# Mutating a minibinder against a Bacillaceae flagellar protein

The target is a flagellar protein from Bacillaceae, possibly a single domain of it, and the binder is an 84-residue minibinder.

Target sequence: MENGIEKLKHLPLSLYRPIQKKQNDTSFQTLFQEKLTISKHARARLDERNIVISDEKWNLMEDRLSEAKQKGIQDALFLSNEGAFIISVKNSTLITAMNRKEAASQIFTNINGTILLD

Starting binder sequence: QSFREQLSRAVEAMLRGEWLALDVEPARSAGVRSLILHRRGDDVSADADVDGEPIVARASPPSRAEEMRRFVDRVDAASRRAQQ

Co-folded model of the target and the binder:
């Protein structure tokens, strides 16, 4: 039942180091990776649609969340083969999920970015 | 519907403040490794990586529509080069 919607792995402790808050281009300091949490609503949607997100995909989503924050995106539509996801970039939270067919029939508003996942 | 057509529709929707989903498989077939569309107020930006070639556009009024159409053309051209 809880396929891949469980908490995903965070940064290994061996890579953890404090970093400067702001530098957005050239710093090679140890990074704080953004943790993407799953809202109660999104968890229900993932279950209802049988959407399974692999650990690798989840890590990619967290990397792209960090990039989205640097670009000033606040709310975004993330697109993948597994489905489409509305993510509050500001709150680092997966808000809802849908399968690809559902997403194809919708026009989204109240977001300010779209991100295609590899 | 081709990836170019989907991208054009998505960009035109963004100019209206609307957001459309894109199909991942046509994008992958076109050589697109990543795509980010973003709007902040009246400013729009688009970032793509087509088989390692970065394509970036940033635009404000009044030239947003033209610059975004050029972005779509550039992505399409890069996709065609990647397939040679």
């Amino acid at each position: 039942m809880e396929n891949g919607i469980e908490k995903l792995k965070h940064l290994p402790l061996s890579l953890y180091r404090p970093i400067q808050k702001k530098q957005n281009d050239t710093s090679f300091q140890t990074l704080f990776q953004e943790k993407l949490t799953i809202s109660k609503h999104a968890r229900a949607r993932l279950d209802e649609r049988n959407i399974v997100i692999s650990d690798e995909k989840w890590n990619l989503m967290e990397d792209r969340l960090s990039e989205a924050k640097q670009k000033g995106i606040q709310d975004a539509l993330f697109l993948s083969n597994e489905g489409a996801f509305i993510i509050s970039v500001k709150n680092s939270t997966l808000i809802t999920a849908m399968n690809r067919k559902e997403a194809a029939s919708q026009i989204f508003t109240n977001i300010n970015g779209t991100i295609l996942l590899d | 519907q081709s990836f170019r057509e989907q991208l054009s529709r998505a960009v035109e929707a963004m100019l209206r403040g609307e957001w459309l989903a894109l199909d991942v498989e046509p994008a992958r077939s076109a050589g697109v490794r990543s795509l980010i569309l973003h709007r902040r107020g009246d400013d729009v930006s688009a970032d793509a990586d087509v088989d390692g070639e970065p394509i970036v556009a940033r635009a404000s009024p009044p030239s947003r529509a033209e610059e975004m159409r050029r972005f779509v053309d550039r992505v399409d051209a890069a996709s065609r080069r990647a397939q040679q």

The site centres on a target strand, G113 to L116, which pairs with the binder's first strand. On one side lie the target helix bearing E67 and K71 and the loop residues G72 and I73. The target loop running from I107 to N112 meets a binder loop around position 19.

All structures and changes in binding described here are computational predictions, with no measurement to confirm them. Each design is made from, and compared with, the best one so far, called the template.

## 1. E18Q+S29A

This pair of mutations ranks higher than the starting binder. Binder position 18, in a loop, rests against target I107 as either glutamate or glutamine, so the mutation removes a charge and keeps the contact. Position 29, in the binder's second helix, has no lasting contact with the target before or after.

Elsewhere, binder H38 loses its hydrogen bond to the backbone of target K71. These contacts do not explain the gain, and neither mutation can be credited alone. Both go into the template.

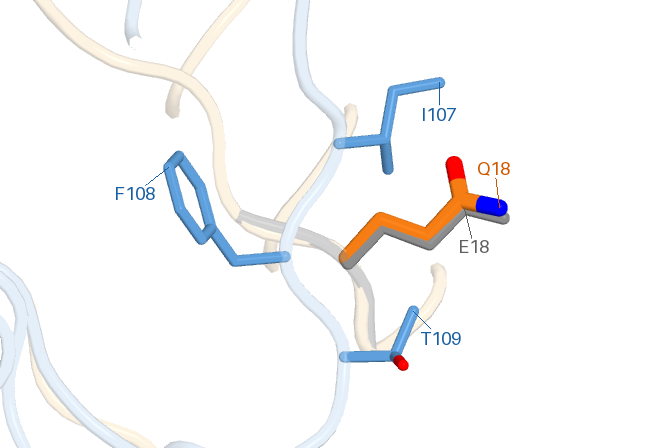
E18Q beside target I107, F108 and T109, with the old side chain in gray, the new one in orange and target residues in blue. Dashes in these pictures mark polar contacts in a single prediction; the discussion ignores those that don't recur across predictions.

## 2. D47N

D47N is predicted to impair binding severely. Binder D47, on the second strand, forms a salt bridge with target K71, whereas asparagine only grazes that lysine. A hydrogen bond from the backbone of binder R39 to target N112 also goes.

Binder R58 no longer sits near the like charge of K71, but any relief is evidently too small to compensate. Since asparagine is nearly the same shape as aspartate, the negative charge is probably what matters. D47 stays.

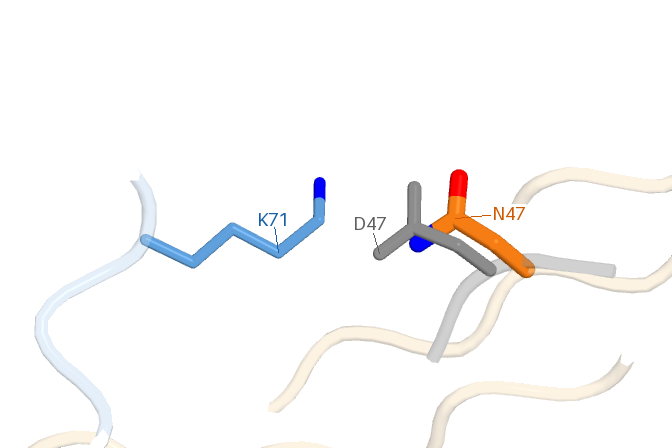
D47N shown with target K71.

## 3. W19H+H38E

The combination ranks far lower than the template. Binder W19 lies against target F108 and the stretch from I111 to T114, while binder H38, on the first strand, touches target G72, I73 and N112. With both replaced, the binder cannot be placed reliably, so there are no new contacts to read.

A smaller, more polar ring at 19 could be costly, as could a carboxylate beside the nonpolar I73. This design cannot separate the two, and neither is kept.

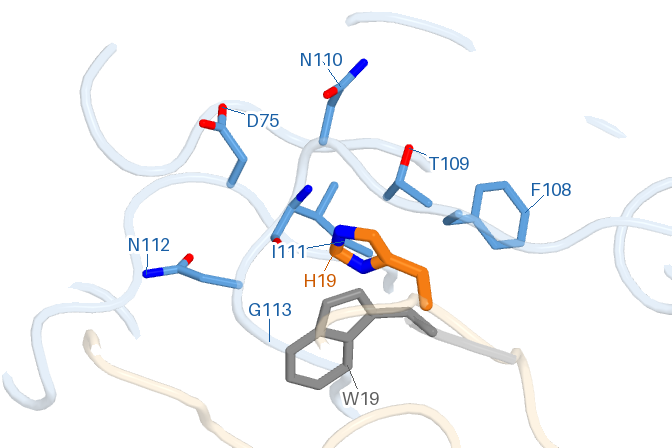
W19H, laid onto the template's pose, with target D75 and F108 through G113.

## 4. W19F

Phenylalanine at 19 is expected to enhance affinity. It preserves the main-chain hydrogen bond with target F108 and still lies against I111, N112 and G113. It gives up tryptophan's packing against F108 and T114 and its hydrogen bond to the I111 backbone. The backbone of binder R39 also loses a bond to target N112.

The gain therefore comes with less contact. One possible reading is that a compact, nonpolar ring fits this stretch more comfortably than the bulkier indole. W19F joins the template.

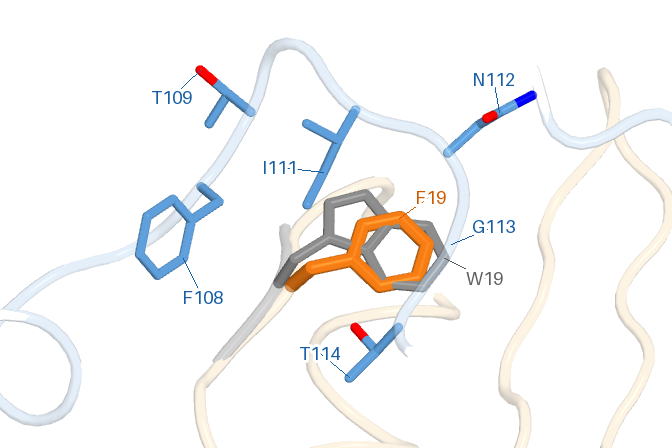
W19F among target F108, T109, I111, N112, G113 and T114.

## 5. R39Q

R39Q gives a predicted loss. Binder position 39, on the first strand, pairs its backbone with that of target N112. Glutamine retains that pairing and adds a further hydrogen bond from its backbone to N112.

The neighbouring contacts shift: binder H38 leaves target G72 and N112 to lean on K71, and binder R40 bonds to the K71 backbone. Nothing here clearly accounts for the loss. The template keeps R39.

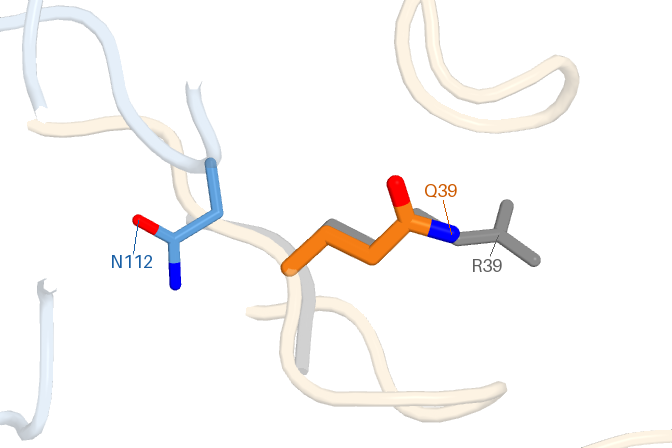
R39Q next to target N112.

## 6. H38I

With isoleucine at 38, the ranking is essentially unchanged. In the current template, histidine hydrogen-bonds to the backbone of target K71 and touches G72, I73 and N112. Isoleucine cannot make that bond and instead nestles against K71 and I73.

Binder R40 now reaches target G72, and the R39 backbone regains its extra bond to N112. Nonpolar contact seems to make up for what histidine offered, without exceeding it. The mutation is not carried forward.

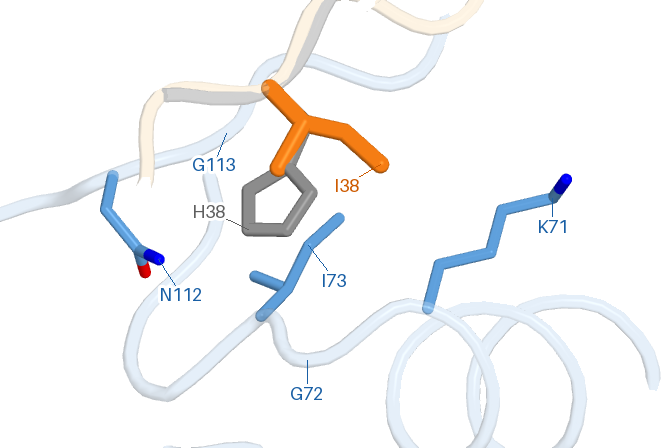
H38I with target K71, G72, I73, N112 and G113.

## 7. I36L

This design is markedly inferior by the score. Binder I36, on the first strand, fits between target I115 and the helix residues R64, E67 and K71. Leucine keeps most of these neighbours but trades R64 for I73. Farther away, binder A21 gains contact with target L79, and binder E25 loses a salt bridge with target R100.

The two side chains are isomers, which points to shape as the cause. Isoleucine branches close to the backbone, a geometry that favors strands and may suit this space better. I36 is retained.

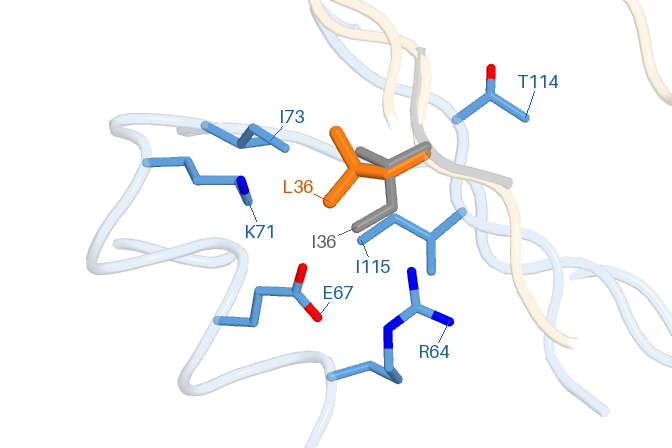
I36L surrounded by target R64, E67, K71, I73, T114 and I115.

## 8. L20F+V32F

A large predicted loss follows these two mutations. Both sit in binder loops, where L20 leans on target I107 and V32 only brushes target L116 and D118. The variant yields no trustworthy model of the complex.

Either added ring might crowd the interface or disturb the binder's own fold, but the effect cannot be assigned to one position. Both are dropped.

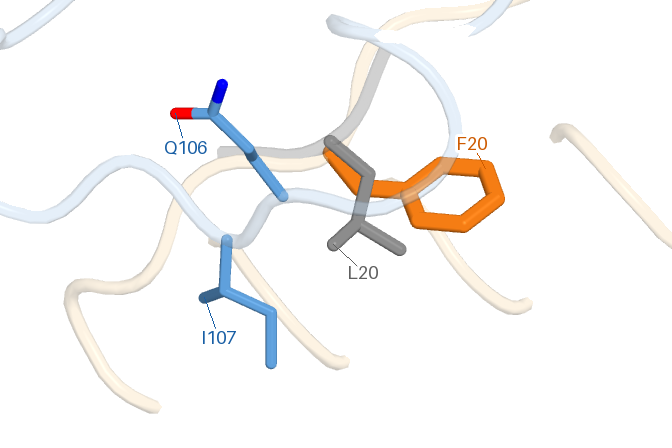
L20F, laid onto the template's pose, near target Q106 and I107.

## 9. H38Y

Tyrosine at 38 is predicted to improve binding. It lies against target K71 and I73, giving up histidine's contacts with G72 and N112 and its hydrogen bond to the K71 backbone. Binder R40 takes over that bond, the R39 backbone adds one to target N112, and binder R28 forms a salt bridge with target D118.

Isoleucine reached the same target residues in design 6 without a gain. A broad aromatic face may cover I73 and the hydrocarbon part of K71 better, though the surrounding changes could also contribute. H38Y enters the template.

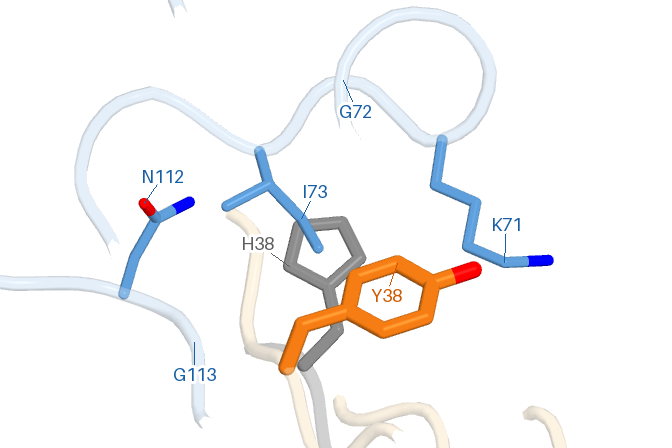
H38Y with target K71, G72, I73, N112 and G113.

## 10. R39A

R39A ranks about level with the template. Alanine keeps the hydrogen bonds that arginine made to target N112, as these come from the binder's main chain. The salt bridge between binder R28 and target D118 disappears at no evident cost.

The long, charged side chain thus appears dispensable, which makes lost charge an unlikely explanation for the glutamine result on the earlier template. With no gain from the change, R39 stays.

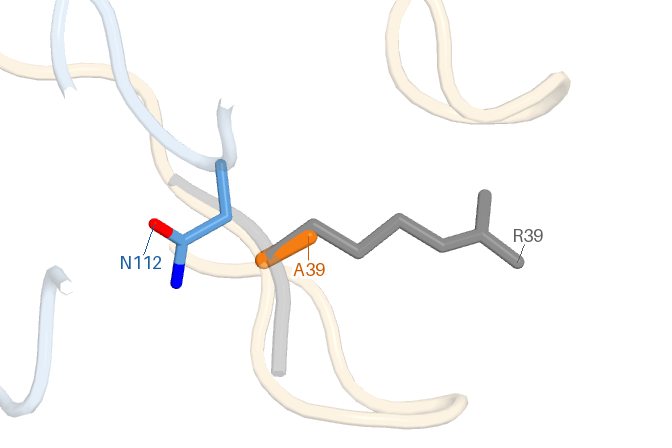
R39A next to target N112.

## 11. R39K

Lysine at the same position leaves predicted binding much as it was. The backbone bonds to target N112 persist, and the bridge from binder R28 to target D118 is again absent.

Keeping the positive charge offers no clear advantage over removing it, consistent with a position that works mainly through its backbone. The template is unchanged.

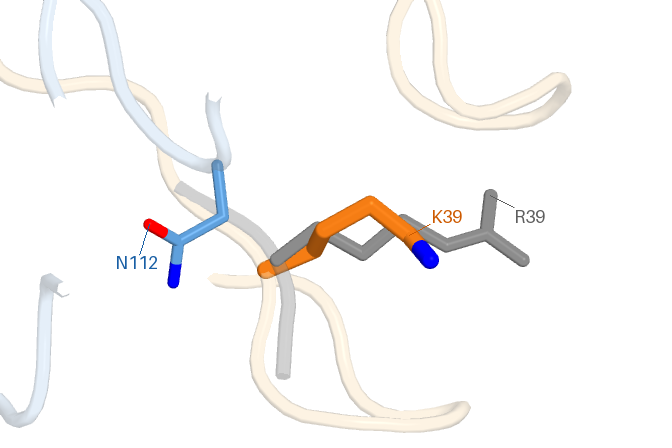
R39K next to target N112.

## 12. L22I

No appreciable change in affinity is expected from L22I. Binder L22, in a loop, has only glancing contact with target L79, and isoleucine adds an equally faint touch on L116. The bridge from binder R28 to target D118 drops out here too.

The leucine and isoleucine exchange that was so costly at 36 is tolerated at 22, probably because this side chain is only loosely engaged with the target. L22 remains.

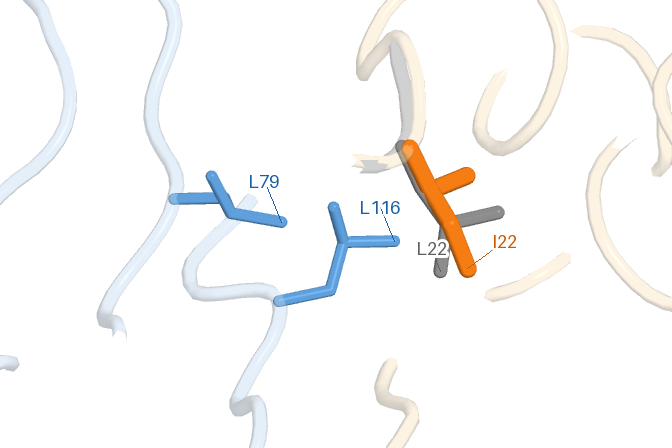
L22I near target L79 and L116.

## 13. Y38W

By the score, tryptophan at 38 is comparable to tyrosine. It covers the same target residues, K71 and I73, and donates a hydrogen bond to the K71 backbone. Binder R40 loses its own bond to that backbone.

One donor has in effect replaced another, which may be why the larger ring adds nothing. The position seems to accept either large aromatic, and the template keeps Y38.

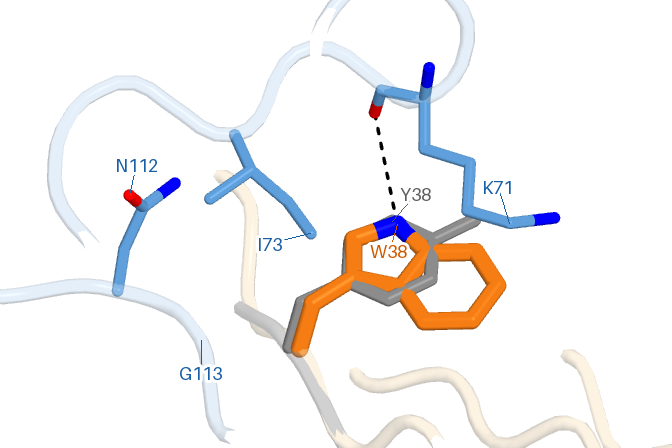
Y38W with target K71, I73, N112 and G113.

## 14. D23G+L37H

Together these mutations are expected to reduce affinity sharply. Binder D23, in a loop, makes no persistent target contact, while binder L37 pairs its backbone with target T114 in the first strand. No dependable binding arrangement emerges for the variant.

Glycine could loosen the loop, and histidine could unsettle the strand by replacing a hydrophobic side chain. Neither is tested alone, so the cause stays open. Both are discarded.

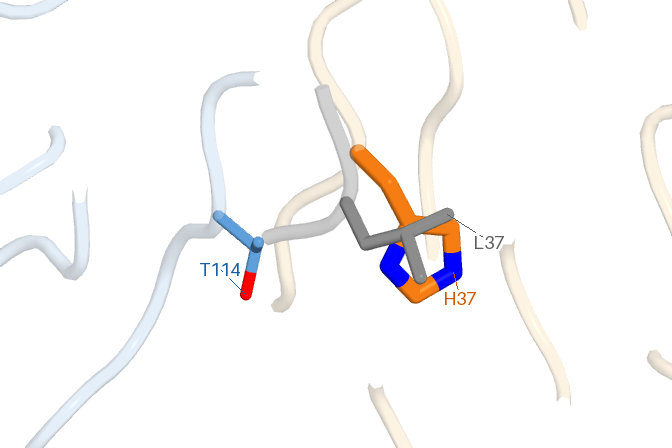
L37H beside target T114.

## 15. R40L

The predicted effect of R40L is negligible. Binder R40, on the first strand, touches target G72 and hydrogen-bonds to the K71 backbone. Leucine maintains the G72 contact and loses the bond.

That bond appears to contribute little, or else nonpolar contact compensates for it. R40 is left in place.

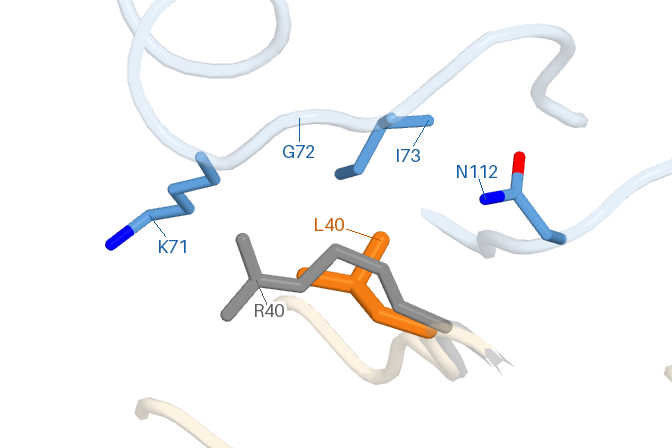
R40L with target K71, G72, I73 and N112.

## 16. F19D

Aspartate at 19 ranks far below the template. It holds on to the backbone bond with target F108 and the contact with I111, and adds a hydrogen bond to T114, but no longer covers N112 and G113. Binder R39 picks up contact with target N112 and a bond to the I111 backbone, while binder R40 loses its bond to K71.

The new polar contacts do not make up the loss. A small charged group probably pays to shed its water here while covering less surface than either phenylalanine or tryptophan. F19 stays.

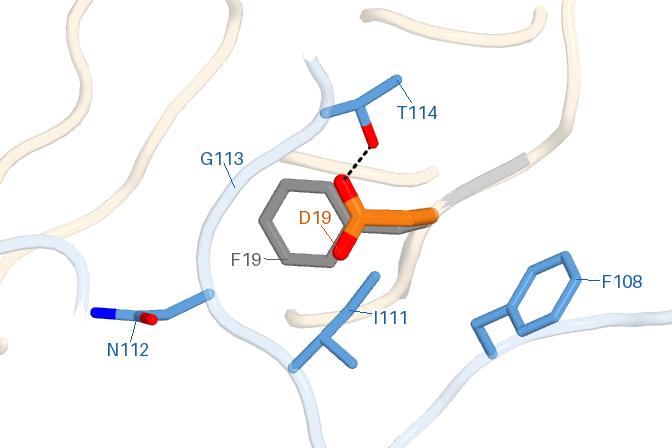
F19D among target F108, I111, N112, G113 and T114.

## The final binder and what the target favors

The best binder is design 9, which carries E18Q+W19F+S29A+H38Y. It ranks far higher than the starting binder, and its interface is predicted with confidence.

Final binder sequence: QSFREQLSRAVEAMLRGQFLALDVEPARAAGVRSLILYRRGDDVSADADVDGEPIVARASPPSRAEEMRRFVDRVDAASRRAQQ

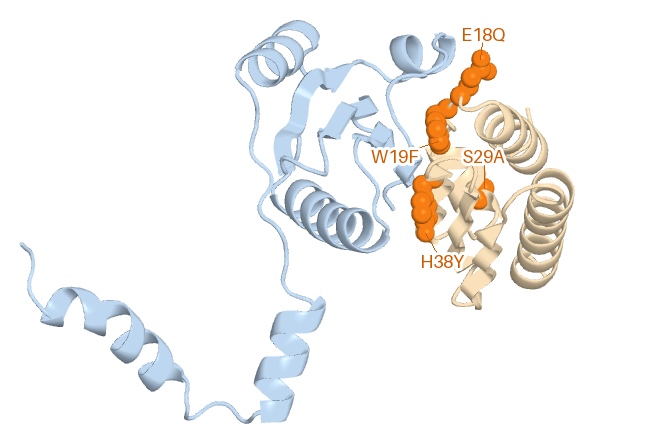
The whole final complex, with the target in pale blue, the binder in pale orange and the side chains that differ from the start as orange spheres.

The predictions favor an interface built on backbone pairing, with binder L35, L37 and R39 bonded to target L116, T114 and N112, and binder F19 to target F108. Around this frame, they prefer phenylalanine at 19 over target I111 to G113, isoleucine at 36 between I115 and the target helix, tyrosine or tryptophan at 38 against K71 and I73, and a negative charge at 47 facing K71. Q18 and A29 are supported only as a pair.

There is more freedom at binder position 22, which tolerates isoleucine, at 40, which tolerates leucine, and at 39, which accepts alanine or lysine although glutamine ranked lower. The predictions argue against aspartate at 19, leucine at 36 and neutralizing D47, and against the combinations W19H+H38E, L20F+V32F and D23G+L37H. Overall, they favor side chains of the appropriate shape and charge at a few positions over simply adding bulk or hydrogen bonds.